# Fitting a helical minibinder to ribosomal protein uS8

How does a small helical protein hold on to a surface built largely from loops? Our site on small ribosomal subunit protein uS8 mixes exposed backbone, charged side chains and nonpolar rings. A binder has to displace water from this uneven surface and offer each buried group something worthwhile in return.

Here is the target: MEHDVLARALSAINNAGARGKTKLVVKPVSKLLKAVLSKLKKEKYIEDFKFIDDKKGGIFEIKLSGTINKIGAIKPKFSVTLETYEKYEKRYLPAKDFGRIIVSTPKGVLTHIEAKDKNLGGILLAYVY

And here is our starting minibinder, 70 residues long: SRAEERGAQALRRAFQAVVALIRAGKTETPEFNRHLREAKGLLEKYAGSPALRERVDQQRELLDKYPVRQ

All the structures and binding effects here are computed rather than measured, so they may be mistaken. The binder meets the target with its first and third helices, and we compare each mutant with the incumbent, the best design up to that point.

## Where helix 3 meets the target

We begin with Ile22→Met + Glu61→Tyr + Leu62→Ile, which is predicted to bind far more weakly than the start. The binder's Leu62, on helix 3, normally rests against target Pro94 and Phe98, while Ile22 on helix 1 only grazes the proline and Glu61 the phenylalanine. The mutant has no reliable bound structure, and we cannot divide the blame among its substitutions.

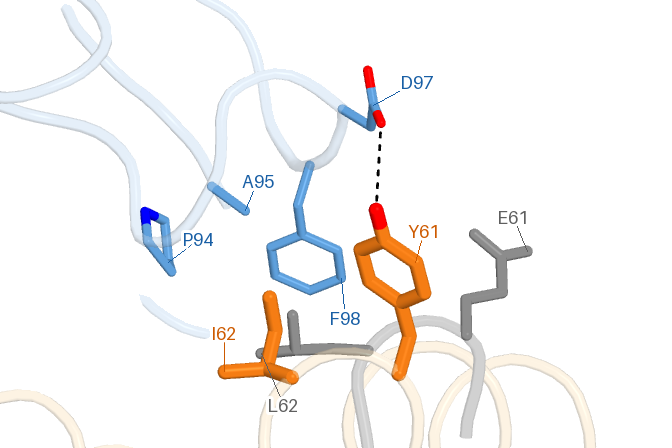
Leu62→Ile and Glu61→Tyr beside target Pro94 and Phe98, with old side chains gray, new ones orange and target residues blue. Here and below, any dashes link polar atoms that lie close in one sampled model; some don't hold up in repeat predictions, and the text doesn't count them.

Gln58→Val is predicted to bind much more tightly and becomes the incumbent. On helix 3, glutamine hydrogen-bonds to target Asn69 and the Thr67 backbone while touching Phe98. Valine gives up those bonds and nestles against Thr67 and Phe98, and elsewhere binder Glu5 gains a salt bridge to target Lys21. A shorter side chain may simply fit this space better.

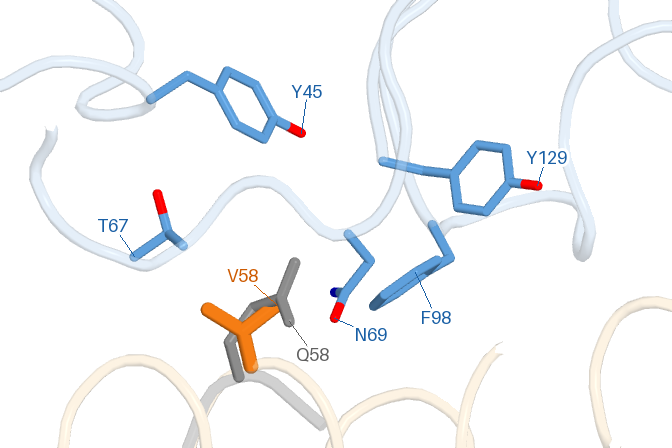
Gln58→Val among target Thr67, Asn69 and Phe98.

One residue along, Gln59→Met is expected to hurt badly, so glutamine stays. Its amide hydrogen-bonds to target Asn69, whereas methionine merely leans on that residue. Covering a polar group while removing its partner probably carries a cost that packing cannot repay.

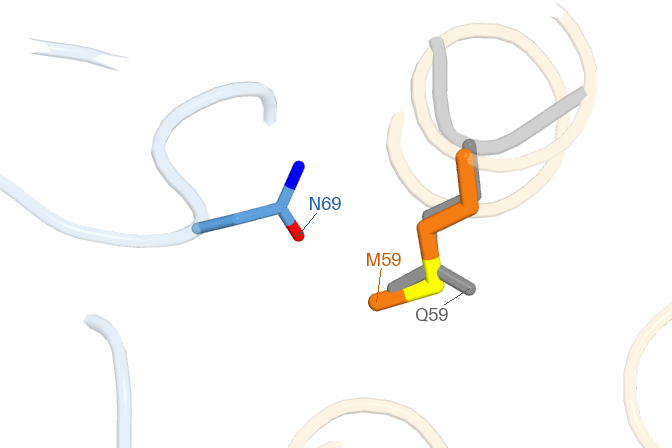
Gln59→Met next to target Asn69.

## Helix 1 beside target Asn69 and Lys70

With Gln16→Arg, predicted binding is far weaker, and we keep the incumbent. The binder's glutamine hydrogen-bonds to the backbone of target Asn69. Arginine loses that bond and brings a positive charge close to target Lys70, so repulsion is a likely contributor. The salt bridge from binder Glu5 disappears too.

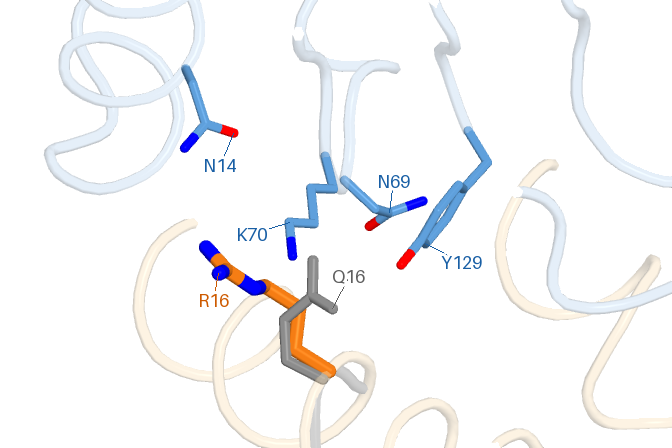
Gln16→Arg near target Asn69, Lys70 and Tyr129.

## The target loop from Pro94 to Phe98

Back on helix 3, the Leu62→Ala mutant is predicted to bind much more weakly and is set aside. Leucine spans the rings of target Pro94 and Phe98; with alanine, no dependable complex emerges. Presumably a lone methyl group cannot reach across that nonpolar surface.

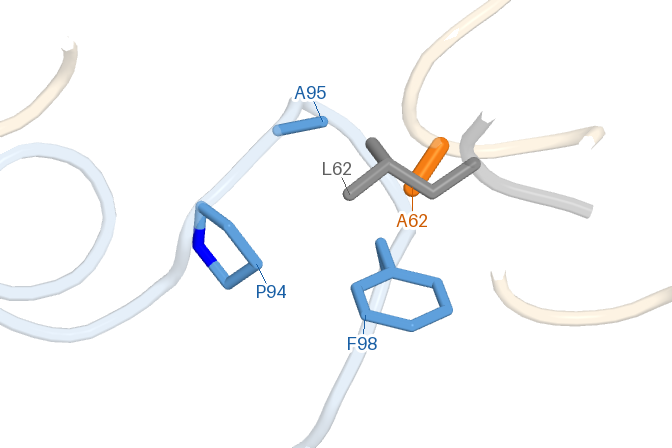
Leu62→Ala opposite target Pro94, Ala95 and Phe98.

What about Leu62→Asp? It is also expected to hurt severely, and again the binder cannot be placed with any certainty. Aspartate branches as leucine does, but would press a charge against the same target rings, where shedding its water is probably expensive. Leucine stays.

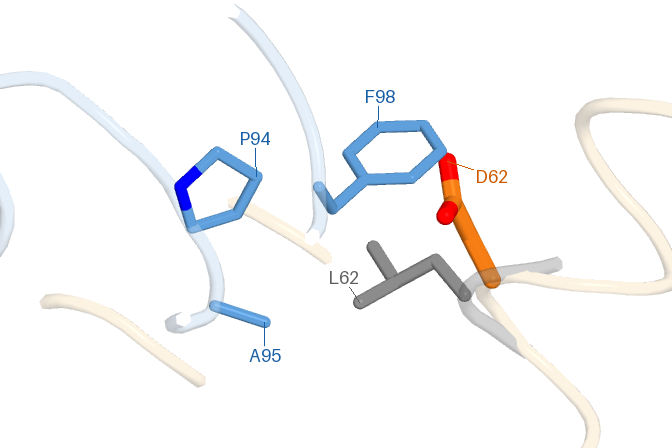
Leu62→Asp, overlaid on the earlier design's pose, with target Pro94, Ala95 and Phe98.

A turn further along helix 3, Lys65→Arg is expected to help, and we carry it forward. Lysine only brushes target Ala95, but arginine hydrogen-bonds to the backbone of target Lys96. The charge is unchanged, so the gain plausibly comes from the reach and geometry of the guanidinium group.

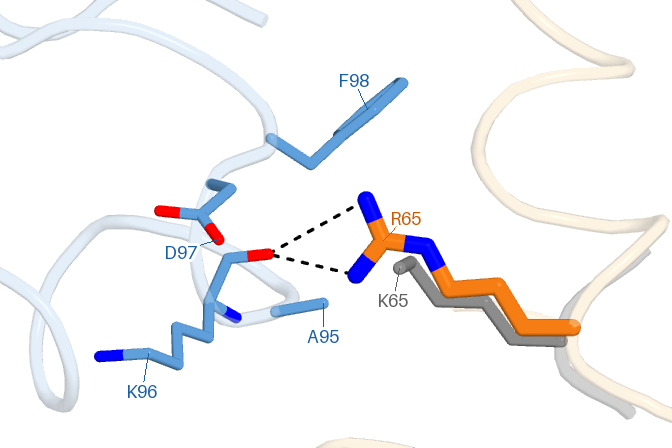
Lys65→Arg alongside target Ala95, Lys96 and Asp97.

## Across the face of both helices

Arg12→Asn + Phe15→Tyr + Leu62→Met is predicted to bind far more weakly, leaving the incumbent in place. On helix 1, Arg12 hydrogen-bonds to target Asn14 and the Asn69 backbone and lies against Gly17 and Ala18; asparagine keeps only the Ala18 contact. Tyrosine at binder position 15 still meets target Asn69 and Tyr129 but loses Phe98. Methionine retains leucine's partners and adds target Ala95. The helix 1 losses look suspicious, but this mutant cannot isolate a cause.

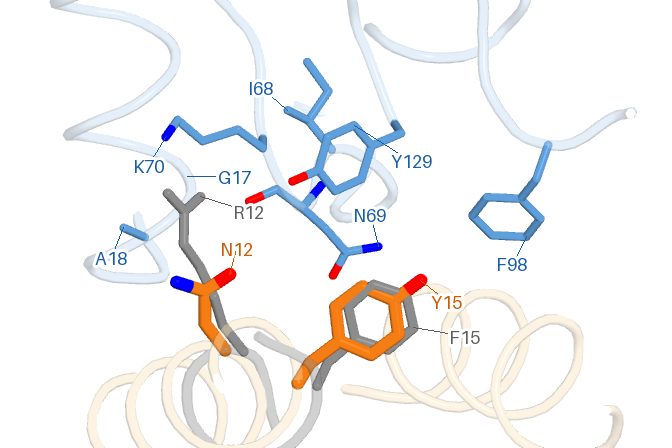
Arg12→Asn and Phe15→Tyr with target Ala18, Asn69, Phe98 and Tyr129.

Near the end of helix 1, Arg23→Phe gives tighter predicted binding and a new incumbent. Arginine hydrogen-bonds to the backbone of target Arg91 and Tyr92, whereas phenylalanine lies against Tyr92, Leu93 and Pro94. Binder Ile22 also settles onto that proline, although binder Gln16 loses its bond to the target backbone. Burying this nonpolar patch seems to be worth more than the hydrogen bonds surrendered.

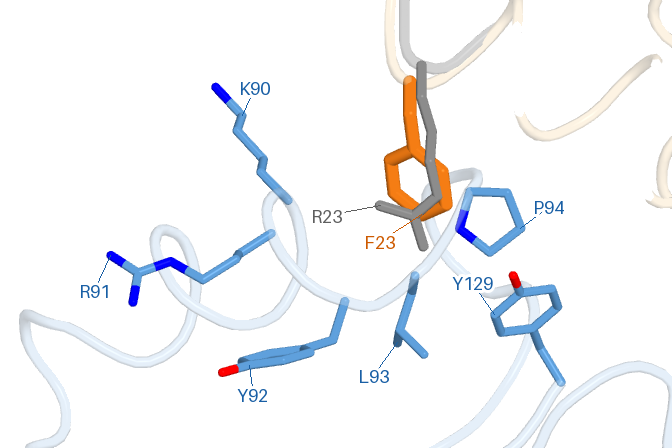
Arg23→Phe beside target Arg91, Tyr92, Leu93 and Pro94.

On helix 3, Glu61→Gln leaves predicted binding about the same, so we keep glutamate. Both side chains rest on target Phe98. They have similar shapes, which suggests that this contact depends little on the negative charge.

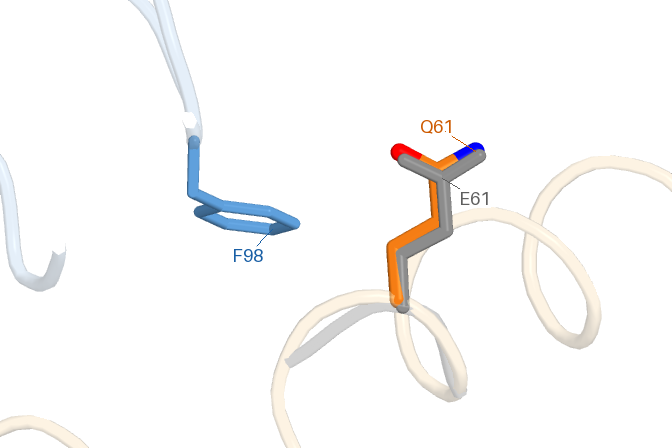
Glu61→Gln next to target Phe98.

Phe15→Asn, in the middle of helix 1, is expected to hurt greatly and is not kept. The binder's ring reaches target Asn69, Phe98 and Tyr129, while asparagine offers just a hydrogen bond to Asn69. That bond apparently cannot replace such broad packing.

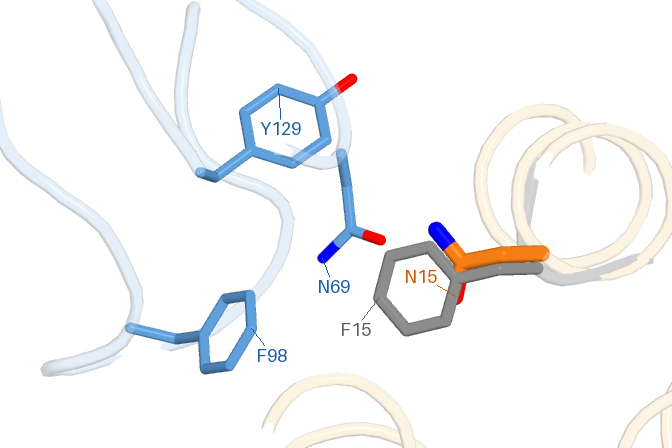
Phe15→Asn among target Asn69, Phe98 and Tyr129.

For Val58→Asn, the prediction is essentially no change, and valine remains. Asparagine preserves the packing against target Thr67 and Phe98 and adds a hydrogen bond to Asn69, while binder Arg55 loses its bond to the target's Ile68 backbone. Notice that a polar and a nonpolar residue do about equally well. This supports compactness as the reason valine outperforms the original glutamine.

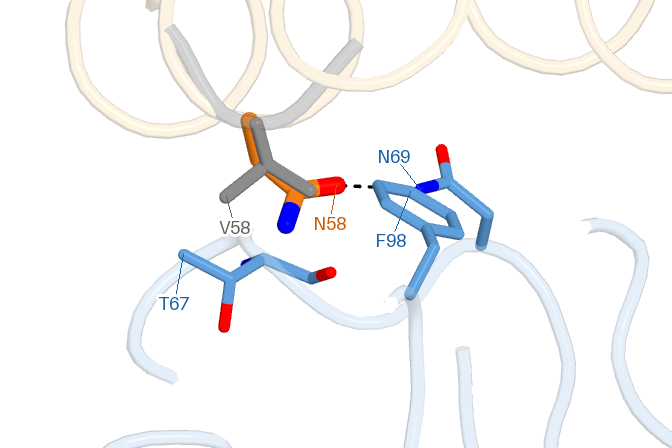
Val58→Asn with target Thr67, Asn69 and Phe98.

Now take Phe23→Asn + Gln59→Ala + Glu61→Asp, which is predicted to bind much more weakly and is dropped. In the incumbent, these binder positions respectively cover target Tyr92 to Pro94, hydrogen-bond to Asn69 and touch Phe98. The mutant yields no trustworthy bound arrangement. Losing the ring or the amide could each matter, but we cannot separate the effects.

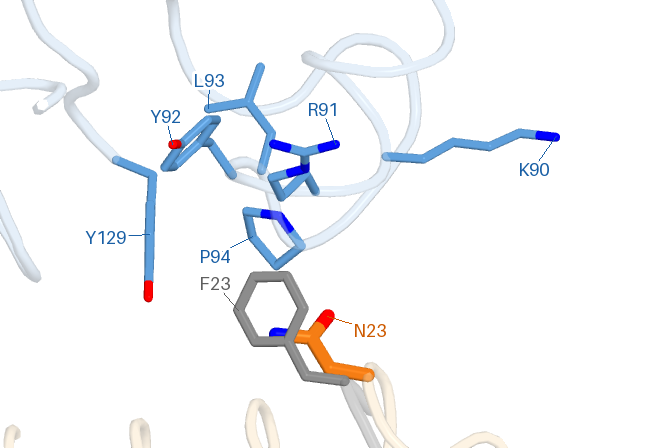
Phe23→Asn opposite target Tyr92, Leu93 and Pro94.

## Around the target stretch from Ser65 to Lys70

Glu4→Asn + Gln16→Leu + Glu54→Pro is predicted to bind more tightly, and all three substitutions enter the incumbent. Binder Gln16 by now only skims the target, whereas leucine packs against Asn69 and Lys70, without the positive charge that arginine brings there. Position 4 on helix 1 has no lasting contact either way, and position 54 on helix 3 stays in glancing contact around target Thr67. Binder Arg55 also regains a hydrogen bond to target Asn69. Leucine is a tempting explanation, but the credit belongs to the set.

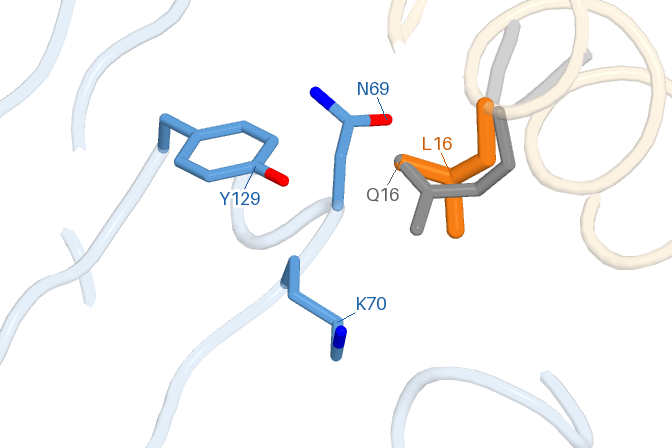
Gln16→Leu near target Asn69, Lys70 and Tyr129.

Ser49→Asn is expected to make little difference and is not adopted. This binder residue sits in the loop before helix 3, where neither side chain keeps contact with the target, which probably explains the indifference.

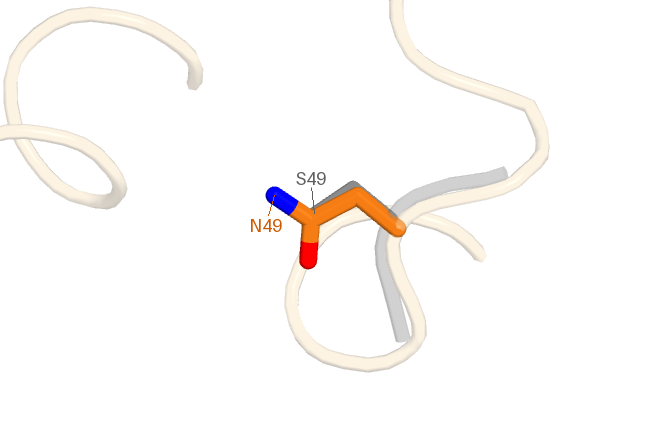
Ser49→Asn, with no target residue near enough to be drawn.

With Pro54→Gln, predicted binding again holds steady, so proline stays. Proline lightly touches target Ser65, Gly66 and Thr67. Glutamine sits more firmly on Thr67, and binder Arg55 adds a hydrogen bond to the target's Gly66 backbone. The contacts do not tell us why these additions bring no benefit.

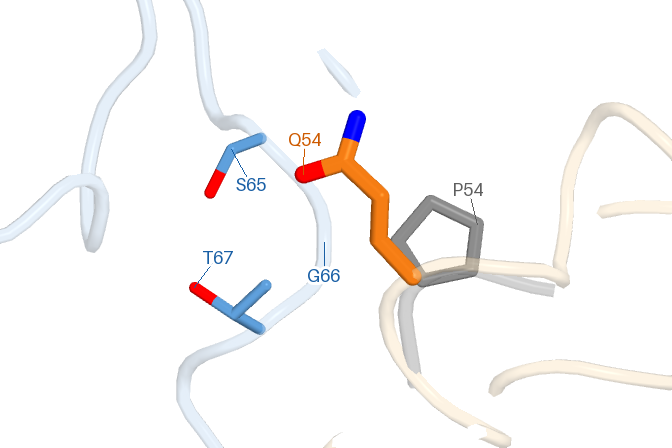
Pro54→Gln alongside target Ser65, Gly66 and Thr67.

On helix 1, Arg12→Gln is predicted to bind about as tightly as the incumbent, which we retain. Glutamine loses arginine's hydrogen bond to target Asn14, but still touches Ala18 and bonds to the Asn69 backbone. Binder Arg55 meanwhile exchanges contacts with target Gly66 and Asn69 for a bond to the Gly17 backbone. Reaching the target backbone may matter more at position 12 than carrying a charge.

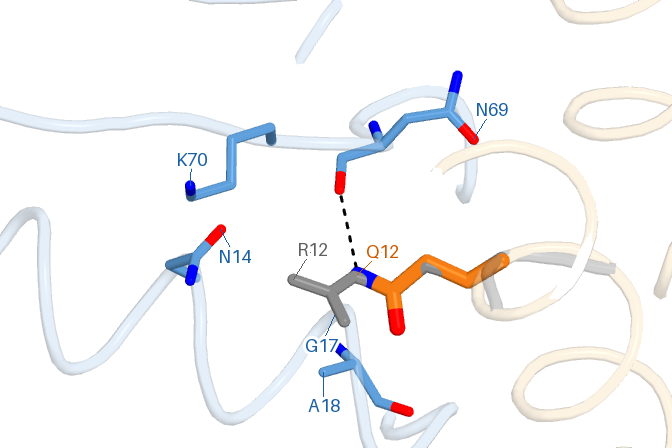
Arg12→Gln among target Asn14, Ala18 and Asn69.

## The interface as a whole

The best design overall carries Glu4→Asn + Gln16→Leu + Arg23→Phe + Glu54→Pro + Gln58→Val + Lys65→Arg. It is predicted to bind far more tightly than the start, and its interface is modelled with confidence.

Its sequence is: SRANERGAQALRRAFLAVVALIFAGKTETPEFNRHLREAKGLLEKYAGSPALRPRVDVQRELLDRYPVRQ

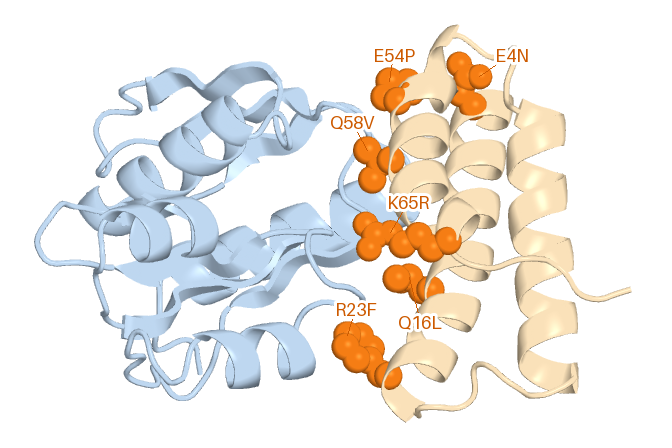
The final complex, with the target pale blue, the binder pale orange and side chains that differ from the start as orange spheres.

So what does uS8 want from a binder? First, the predictions favor nonpolar cover for the target's Tyr92, Pro94, Phe98 and Tyr129. The binder supplies it through Phe15, Phe23 and Leu62, together with Val19, which is never varied. Position 58 favors a compact side chain, either valine or asparagine. Leucine appears to suit position 16, although we see it introduced only alongside other substitutions.

Second, they favor polar partners for target Asn69 and the exposed backbone. That means glutamine at binder position 59, arginine at 65, and a long hydrogen-bond donor, arginine or glutamine, at 12. Binder Glu5, Gln9 and Arg55 add polar contacts whose importance is untested, while positions 49, 54 and 61 tolerate the single substitutions we have seen.

Finally, the predictions argue against small or polar replacements for binder Phe15 and Leu62, against a positive charge at position 16 beside target Lys70, and against a nonpolar substitute for binder Gln59. An extra hydrogen bond does not by itself promise tighter predicted binding, so look first at which part of the target each side chain covers.